# Reshaping a minibinder for a cyclophilin-like domain

The target is a bacterial cyclophilin-like domain-containing protein.

Target sequence: MNKQLVEIVVNNDINLTAQFEDNVTTKELISRMPFTIKMDNLYSREMCHRYGRGSLPIDNAKNRNYKVGDISYWPPMGSLVILYEQNGEVFEQQPIGHIDSDVSFFSKLGSVDVTFKLKN

Starting binder sequence: MILEFLGVDIDEYERVKNSPEYDKFVEKVAEELKEKAEAGEITDEQLDEVVTYDPDLIDDIIAELKHMGGSINPKLAEVVKKLEERKKANQ

A model of the two together, with the target as the first chain:
């Protein structure tokens, strides 16, 4: 397997599996696992945690489309985002990973704790 | 300078700009700009005030507007374009 599997636990209740890309950003995130962050529901499109501009290294950030289930890093505010709704936007993304399972439940959440950990 | 048409003031910005609350302030400003853009309530004079206030804050506001829907919302895209043009003219 050439992609790192990551377990994502939402609100201590819902378990998702993501495949993480292999890049400078994901290496840093993986080195921090397990970690728990607060993610806010923004713009009816994404769950968002803002680490701040310059907070993570990047090497392939550019304007991109996305697919529902994508996990990306948005450099201007250093945001780790889970994209649960497609609205047609193109914005700057460093690719992080992807969740193949249904993520539509995020649309009903507010601010939640999300844990990222390596999947054995 | 005070961004009164957005319902915030410079004292709030100065308190939060180096804190974790800064990102919520940027979100608040961007949401207010979006609402006013959709209502047709933004004047060229107000855009001039925004871009001359603090170049770093304006960069973050423009980025947030693009992130929140600036490529698919035509009224918001117009505001983004006007802000970018004015920012470039101020350099």
């Amino acid at each position: 397997m050439n992609k790192q599997l990551v377990e994502i636990v939402v609100n201590n209740d819902i378990n998702l599996t993501a495949q993480f890309e292999d890049n400078v950003t994901t290496k840093e995130l993986i080195s921090r696992m397990p970690f728990t962050i607060k993610m806010d529901n923004l713009y009816s499109r994404e769950m968002c945690h803002r680490y701040g501009r310059g907070s993570l290294p990047i090497d392939n950030a550019k304007n991109r489309n996305y697919k529902v289930g994508d996990i990306s890093y948005w450099p201007p505010m250093g945001s780790l985002v889970i994209l649960y709704e497609q609205n047609g936007e193109v914005f700057e993304q460093q690719p992080i990973g992807h969740i193949d399972s249904d993520v539509s439940f995020f649309s009903k959440l507010g601010s939640v704790d999300v844990t990222f950990k390596l999947k054995n | 300078m005070i961004l009164e048409f957005l319902g915030v003031d410079i004292d709030e910005y100065e308190r939060v700009k180096n804190s974790p609350e800064y990102d919520k302030f940027v979100e608040k400003v961007a949401e207010e700009l979006k609402e006013k853009a959709e209502a047709g309530e933004i004047t060229d004079e107000q855009l001039d005030e925004v871009v001359t206030y603090d170049p770093d804050l304006i960069d973050d506001i423009i980025a947030e507007l693009k992130h929140m829907g600036g490529s698919i919302n035509p009224k918001l895209a117009e505001v983004v374009k006007k802000l970018e043009e004015r920012k470039k003219a101020n350099q």

All structures and outcomes here come from a prediction model rather than from measurement, so real binding may differ.

## Step 1: E31M

E31M, in the binder's second helix, leaves predicted affinity about the same. Glu31 rests against the target's Tyr43, and methionine does likewise, suggesting that this contact needs no charge. New contacts elsewhere, from binder Asp23 to target Met77 and binder Gly70 to target Glu89, bring no net benefit, and Glu31 stays.

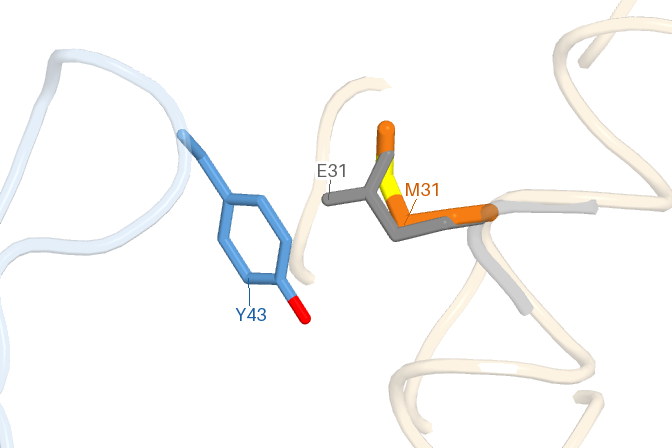
E31M, with the old side chain in gray, the new one in orange and target Tyr43 in blue. These views use one predicted model apiece and draw its polar contacts as dashes; the description keeps to bonds found in a majority of the models.

## Step 2: G70N

The loop change G70N is neither superior nor inferior by the score, and is set aside. Gly70 only grazes the target's Glu89, and asparagine finds no lasting partner, so its amide appears to add nothing to the interface.

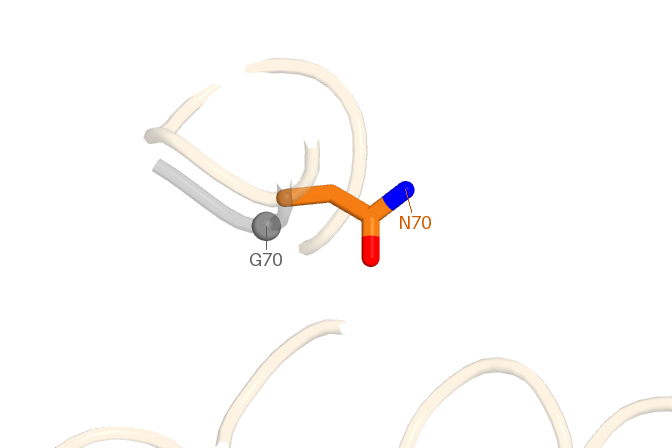
G70N, with no target residue near enough to draw.

## Step 3: H67R

With H67R, in helix 4, the design is predicted to bind about as well as before. Arginine keeps histidine's contacts with target Tyr43, Trp74 and Phe91 and forms a salt bridge with Glu46. It also brings positive charge near the target's Arg45 and Arg50, which may cancel the gain. The change is not kept.

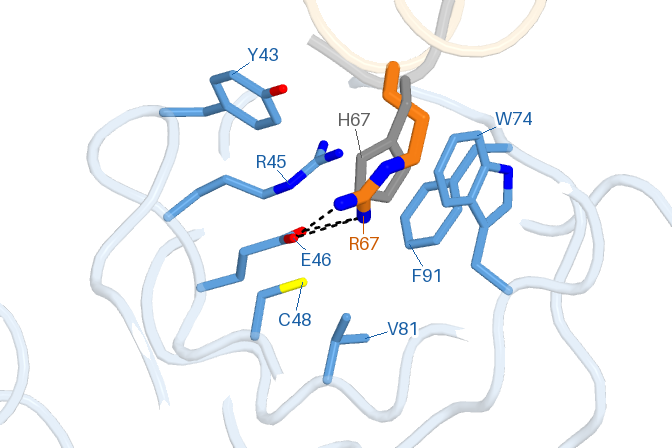
H67R among target residues including Tyr43, Arg45, Glu46, Trp74 and Phe91.

## Step 4: E64K

Predicted affinity falls sharply with E64K. From helix 4, Glu64 hydrogen-bonds to target Tyr43, lies against it and forms a salt bridge with target Arg50. With lysine, the binder cannot be placed reliably, plausibly because attraction to Arg50 turns into repulsion.

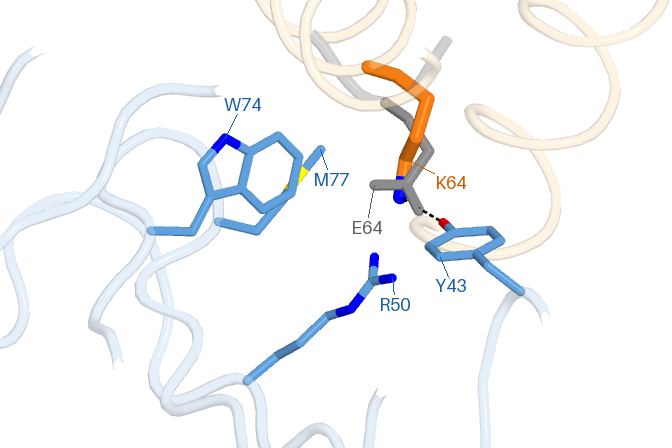
E64K beside target Tyr43, Arg50, Trp74 and Met77.

## Step 5: E64Y

E64Y is predicted to destabilize the complex greatly. The binding geometry becomes uncertain, leaving no new contacts to interpret. Tyrosine can hydrogen-bond, but it is bulky and lacks the charge that pairs glutamate with target Arg50.

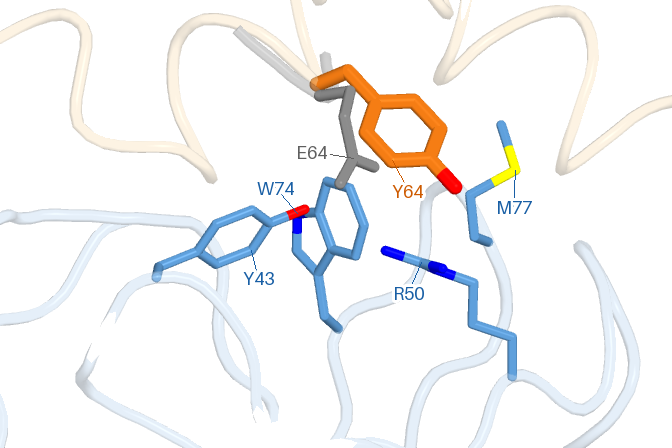
E64Y with target Tyr43, Arg50, Trp74 and Met77.

## Step 6: E64L

The E64L variant is predicted to bind worse. Leucine can supply neither the hydrogen bond to target Tyr43 nor the salt bridge to Arg50, and no dependable arrangement emerges. Even a moderately sized neutral group seems a poor substitute for the acid.

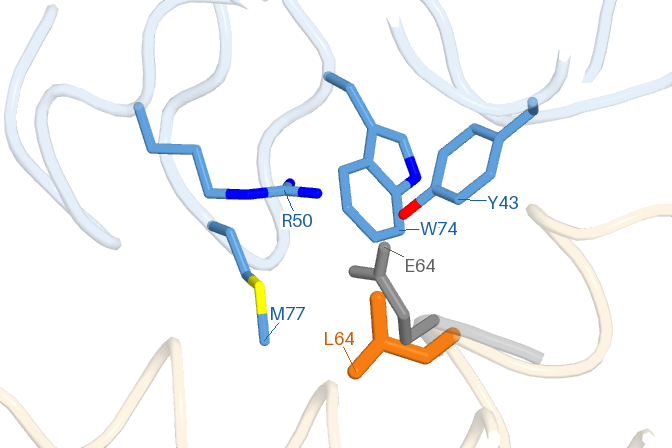
E64L near target Tyr43, Arg50, Trp74 and Met77.

## Step 7: A63M

A63M, also in helix 4, is inferior by the score. Alanine's methyl group sits against the target's Trp74, whereas methionine leaves the binder's placement in doubt. The longer side chain may not fit this close approach.

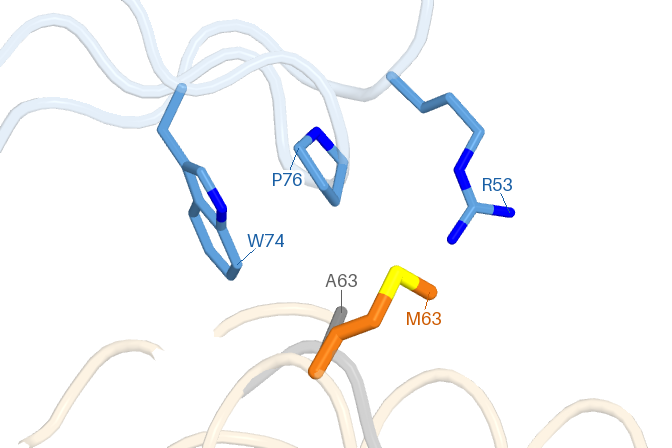
A63M beside target Arg53, Trp74 and Pro76.

## Step 8: A63G

Predicted affinity falls with A63G. Glycine removes the methyl that meets target Trp74 and generally makes helices less stable. Either could matter, but the modelled complex is too uncertain to say which.

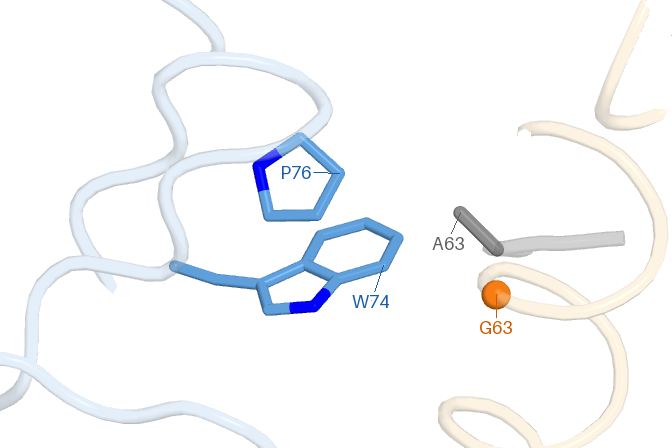
A63G with target Trp74 and Pro76.

## Step 9: A63L

A63L is predicted to destabilize the complex. No trustworthy contacts replace alanine's with target Trp74. Since both larger and smaller residues lose ground, alanine seems well sized for the starting interface.

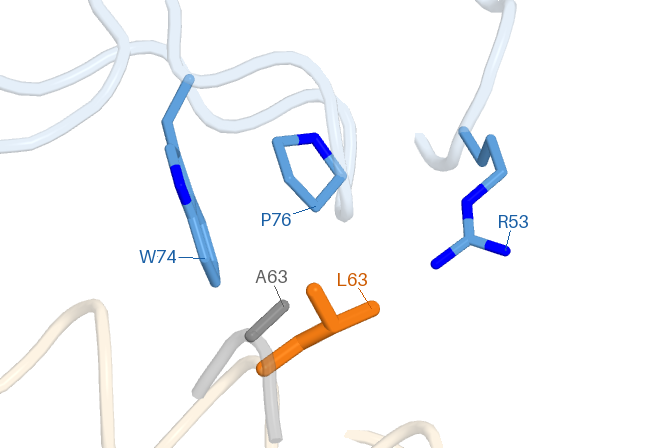
A63L near target Arg53, Trp74 and Pro76.

## Step 10: M68W

With M68W, the design is predicted to bind worse. Met68, in helix 4, leans on target Tyr43. Tryptophan yields no clear binding mode, perhaps because its rigid rings cannot settle where a flexible chain does.

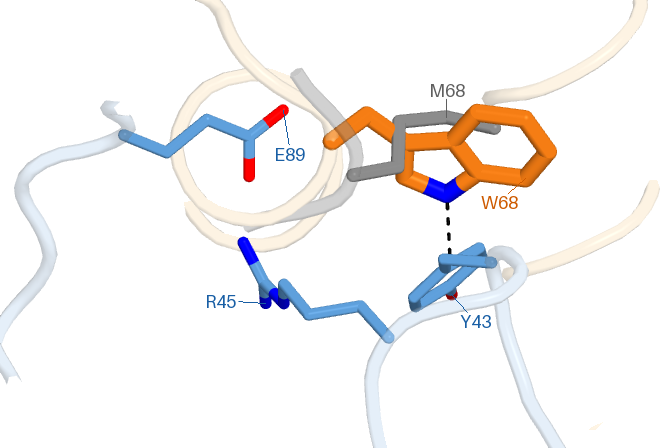
M68W beside target Tyr43, Arg45 and Glu89.

## Step 11: E64D

E64D is far inferior by the score. Aspartate keeps the charge but is one carbon shorter, and the binder's position becomes unreliable. Reaching both Tyr43 and Arg50 on the target probably takes glutamate's length as well as its carboxylate.

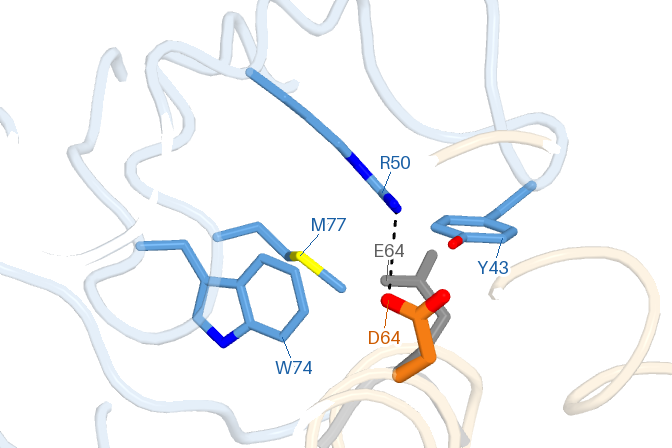
E64D among target Tyr43, Arg50, Trp74 and Met77.

## Step 12: D23I

Predicted affinity holds steady with D23I, in helix 2. Isoleucine touches target Arg50 just as aspartate does, so aspartate's charge appears to contribute little here. The change is dropped.

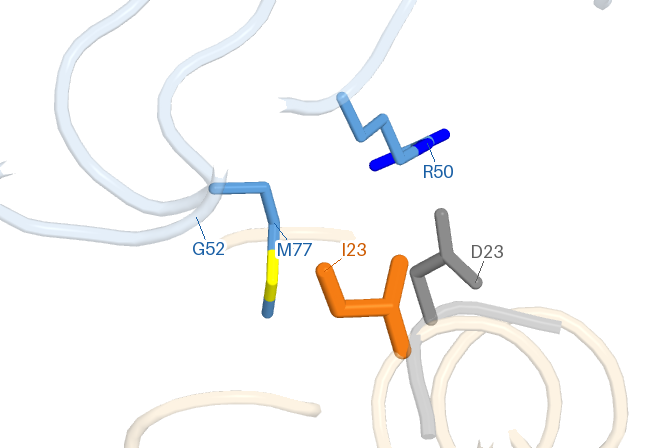
D23I with target Arg50, Gly52 and Met77.

## Step 13: M68L

M68L makes predicted affinity fall. Leucine is hydrophobic like methionine, yet gives no well-defined complex, suggesting that the contact with target Tyr43 prefers a slender, unbranched chain. The starting sequence remains the best design so far.

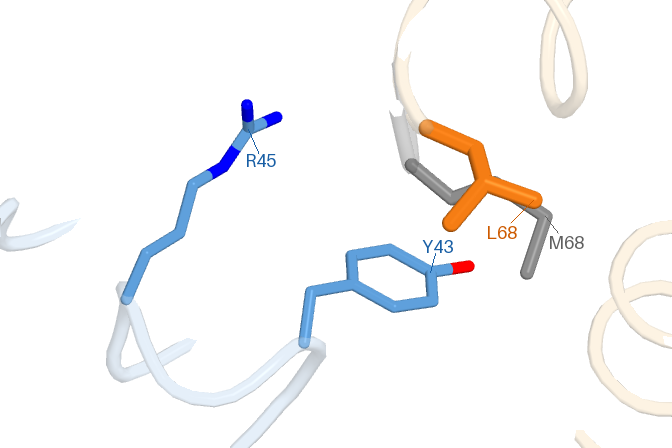
M68L near target Tyr43 and Arg45.

## Step 14: I72T

The loop variant I72T is predicted to bind better. Ile72 lies along the target's Asn87, Gly88 and Glu89. Threonine gives up Asn87 but adds side-chain and backbone hydrogen bonds to Glu89, and binder Gly70 gains a backbone bond to the same residue. A small hydroxyl-bearing group likely suits this polar target loop better than a hydrocarbon. The change is carried forward.

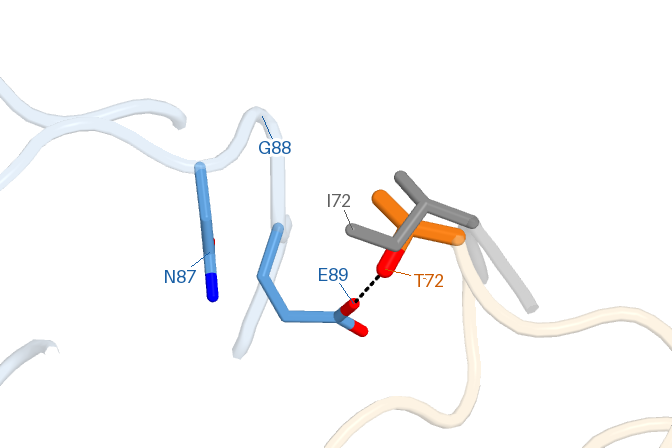
I72T beside target Asn87, Gly88 and Glu89.

## Step 15: D23E

Added next, D23E is predicted to stabilize the complex. Aspartate touches only target Arg50, while glutamate also reaches Gly52 and Met77. Elsewhere, binder Val26 now meets target Met77, and binder Glu64 meets target Trp74. The charge is unchanged, so extra reach is the likely reason. Glu23 joins Thr72 in the best design so far.

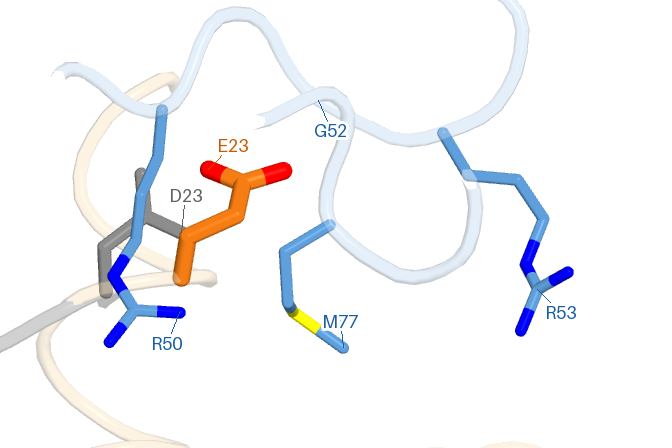
D23E with target Arg50, Gly52, Arg53 and Met77.

## Step 16: H67Y

Predicted affinity rises with H67Y. Like histidine, tyrosine nestles among target Tyr43, Glu46, Trp74 and Phe91, with a hydrogen bond to Glu46 and a backbone one to Arg45. It trades a second hydrogen bond to Arg45 for packing against that residue. The larger ring probably fills this aromatic pocket better, without the charge that arginine brings in step 3. Tyr67 is kept.

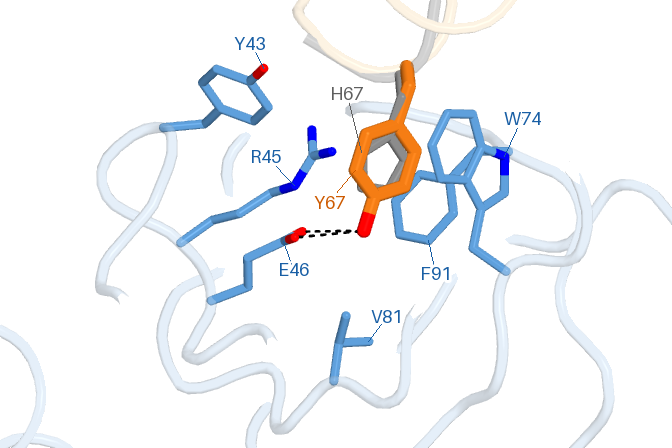
H67Y among target Tyr43, Arg45, Glu46, Trp74, Val81 and Phe91.

## Step 17: A63L

Repeated on the best design so far, A63L leaves predicted affinity essentially unchanged. Alanine now touches target Trp74 and Pro76, while leucine touches only Pro76. The contrast with step 9 suggests that the revised interface can absorb a change the original cannot. Ala63 stays.

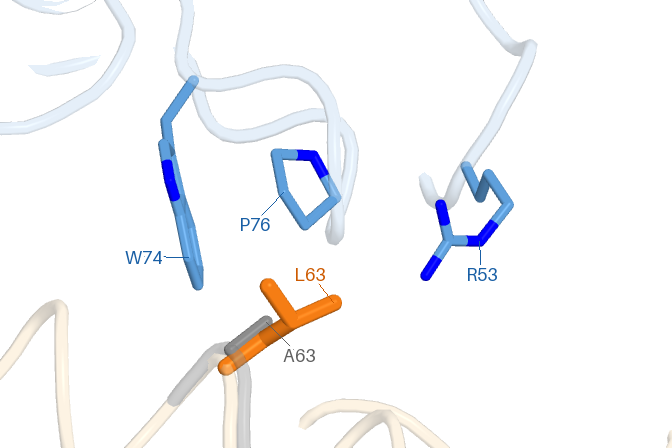
A63L alongside target Arg53, Trp74 and Pro76.

## Step 18: E23W

E23W is inferior by the score. Tryptophan keeps the contact with target Arg50 and picks up Asp40, but leaves Gly52 and Met77, and binder Glu64 parts from target Trp74. Undoing much of step 15 likely outweighs a new hydrogen bond from binder Ser71 to the backbone of target Val90.

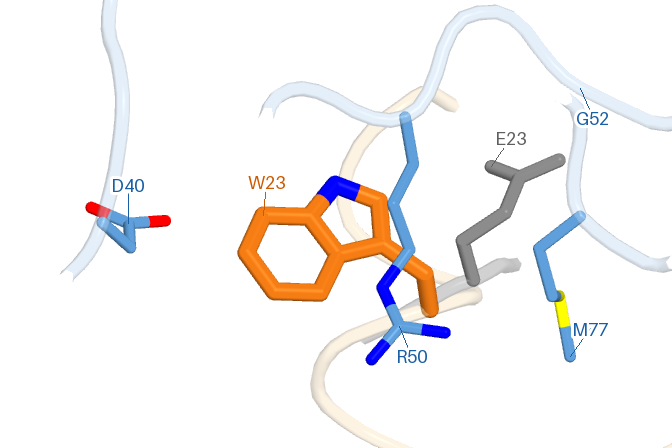
E23W near target Asp40, Arg50, Gly52 and Met77.

## Step 19: S71P

The loop change S71P is predicted to destabilize the complex. Ser71 holds target Glu89 through backbone and side-chain hydrogen bonds. Proline, with neither a backbone NH nor a hydroxyl, hardly reaches it. Binder Thr72 also loses its backbone bond to Glu89 and its contact with target Gly88, suggesting that the disruption spreads along the loop.

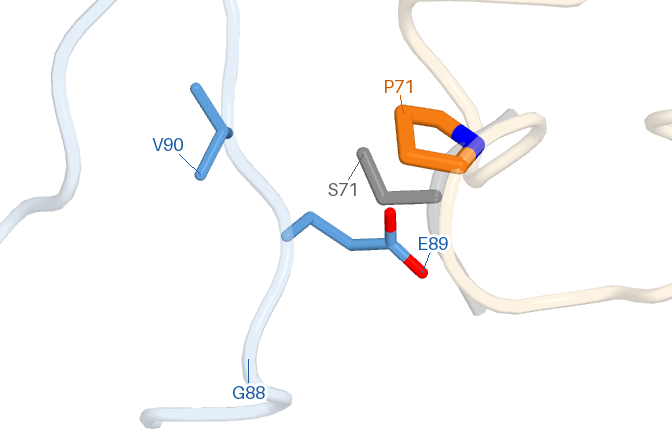
S71P beside target Gly88, Glu89 and Val90.

## The resulting design

The best design overall carries D23E+H67Y+I72T. It is predicted to bind far better than the start, with a confidently modelled interface.

Final sequence: MILEFLGVDIDEYERVKNSPEYEKFVEKVAEELKEKAEAGEITDEQLDEVVTYDPDLIDDIIAELKYMGGSTNPKLAEVVKKLEERKKANQ

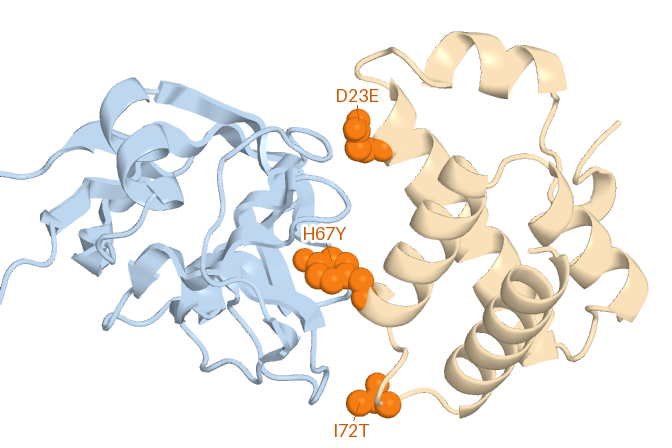
The final complex, with the target in pale blue, the binder in pale orange and the D23E+H67Y+I72T side chains as orange spheres.

## What this target wants from a binder

In helix 4, the predictions favor tyrosine at position 67, a neutral ring that fits among target Tyr43, Trp74 and Phe91 while hydrogen-bonding to Glu46. Position 64 is the most sensitive one tested and needs glutamate to link target Tyr43 and Arg50. Alanine at 63 and flexible methionine at 68 complete the packing.

In helix 2, they favor glutamate at 23, long enough to span target Arg50, Gly52 and Met77. Binder Lys24 and Glu27, along with Asp60 in helix 4, form modelled salt bridges with target Asp40, Arg50 and Arg53 respectively, though no step tests them.

In the binder's loop, they favor small hydrogen-bond donors, with Gly70, Ser71 and Thr72 all engaging target Glu89.

The predictions argue against shortening, neutralizing or reversing the acid at binder position 64, and against proline at 71, tryptophan at 23, and leucine or tryptophan at 68. At 63, glycine is unfavorable and extra bulk is at best tolerated.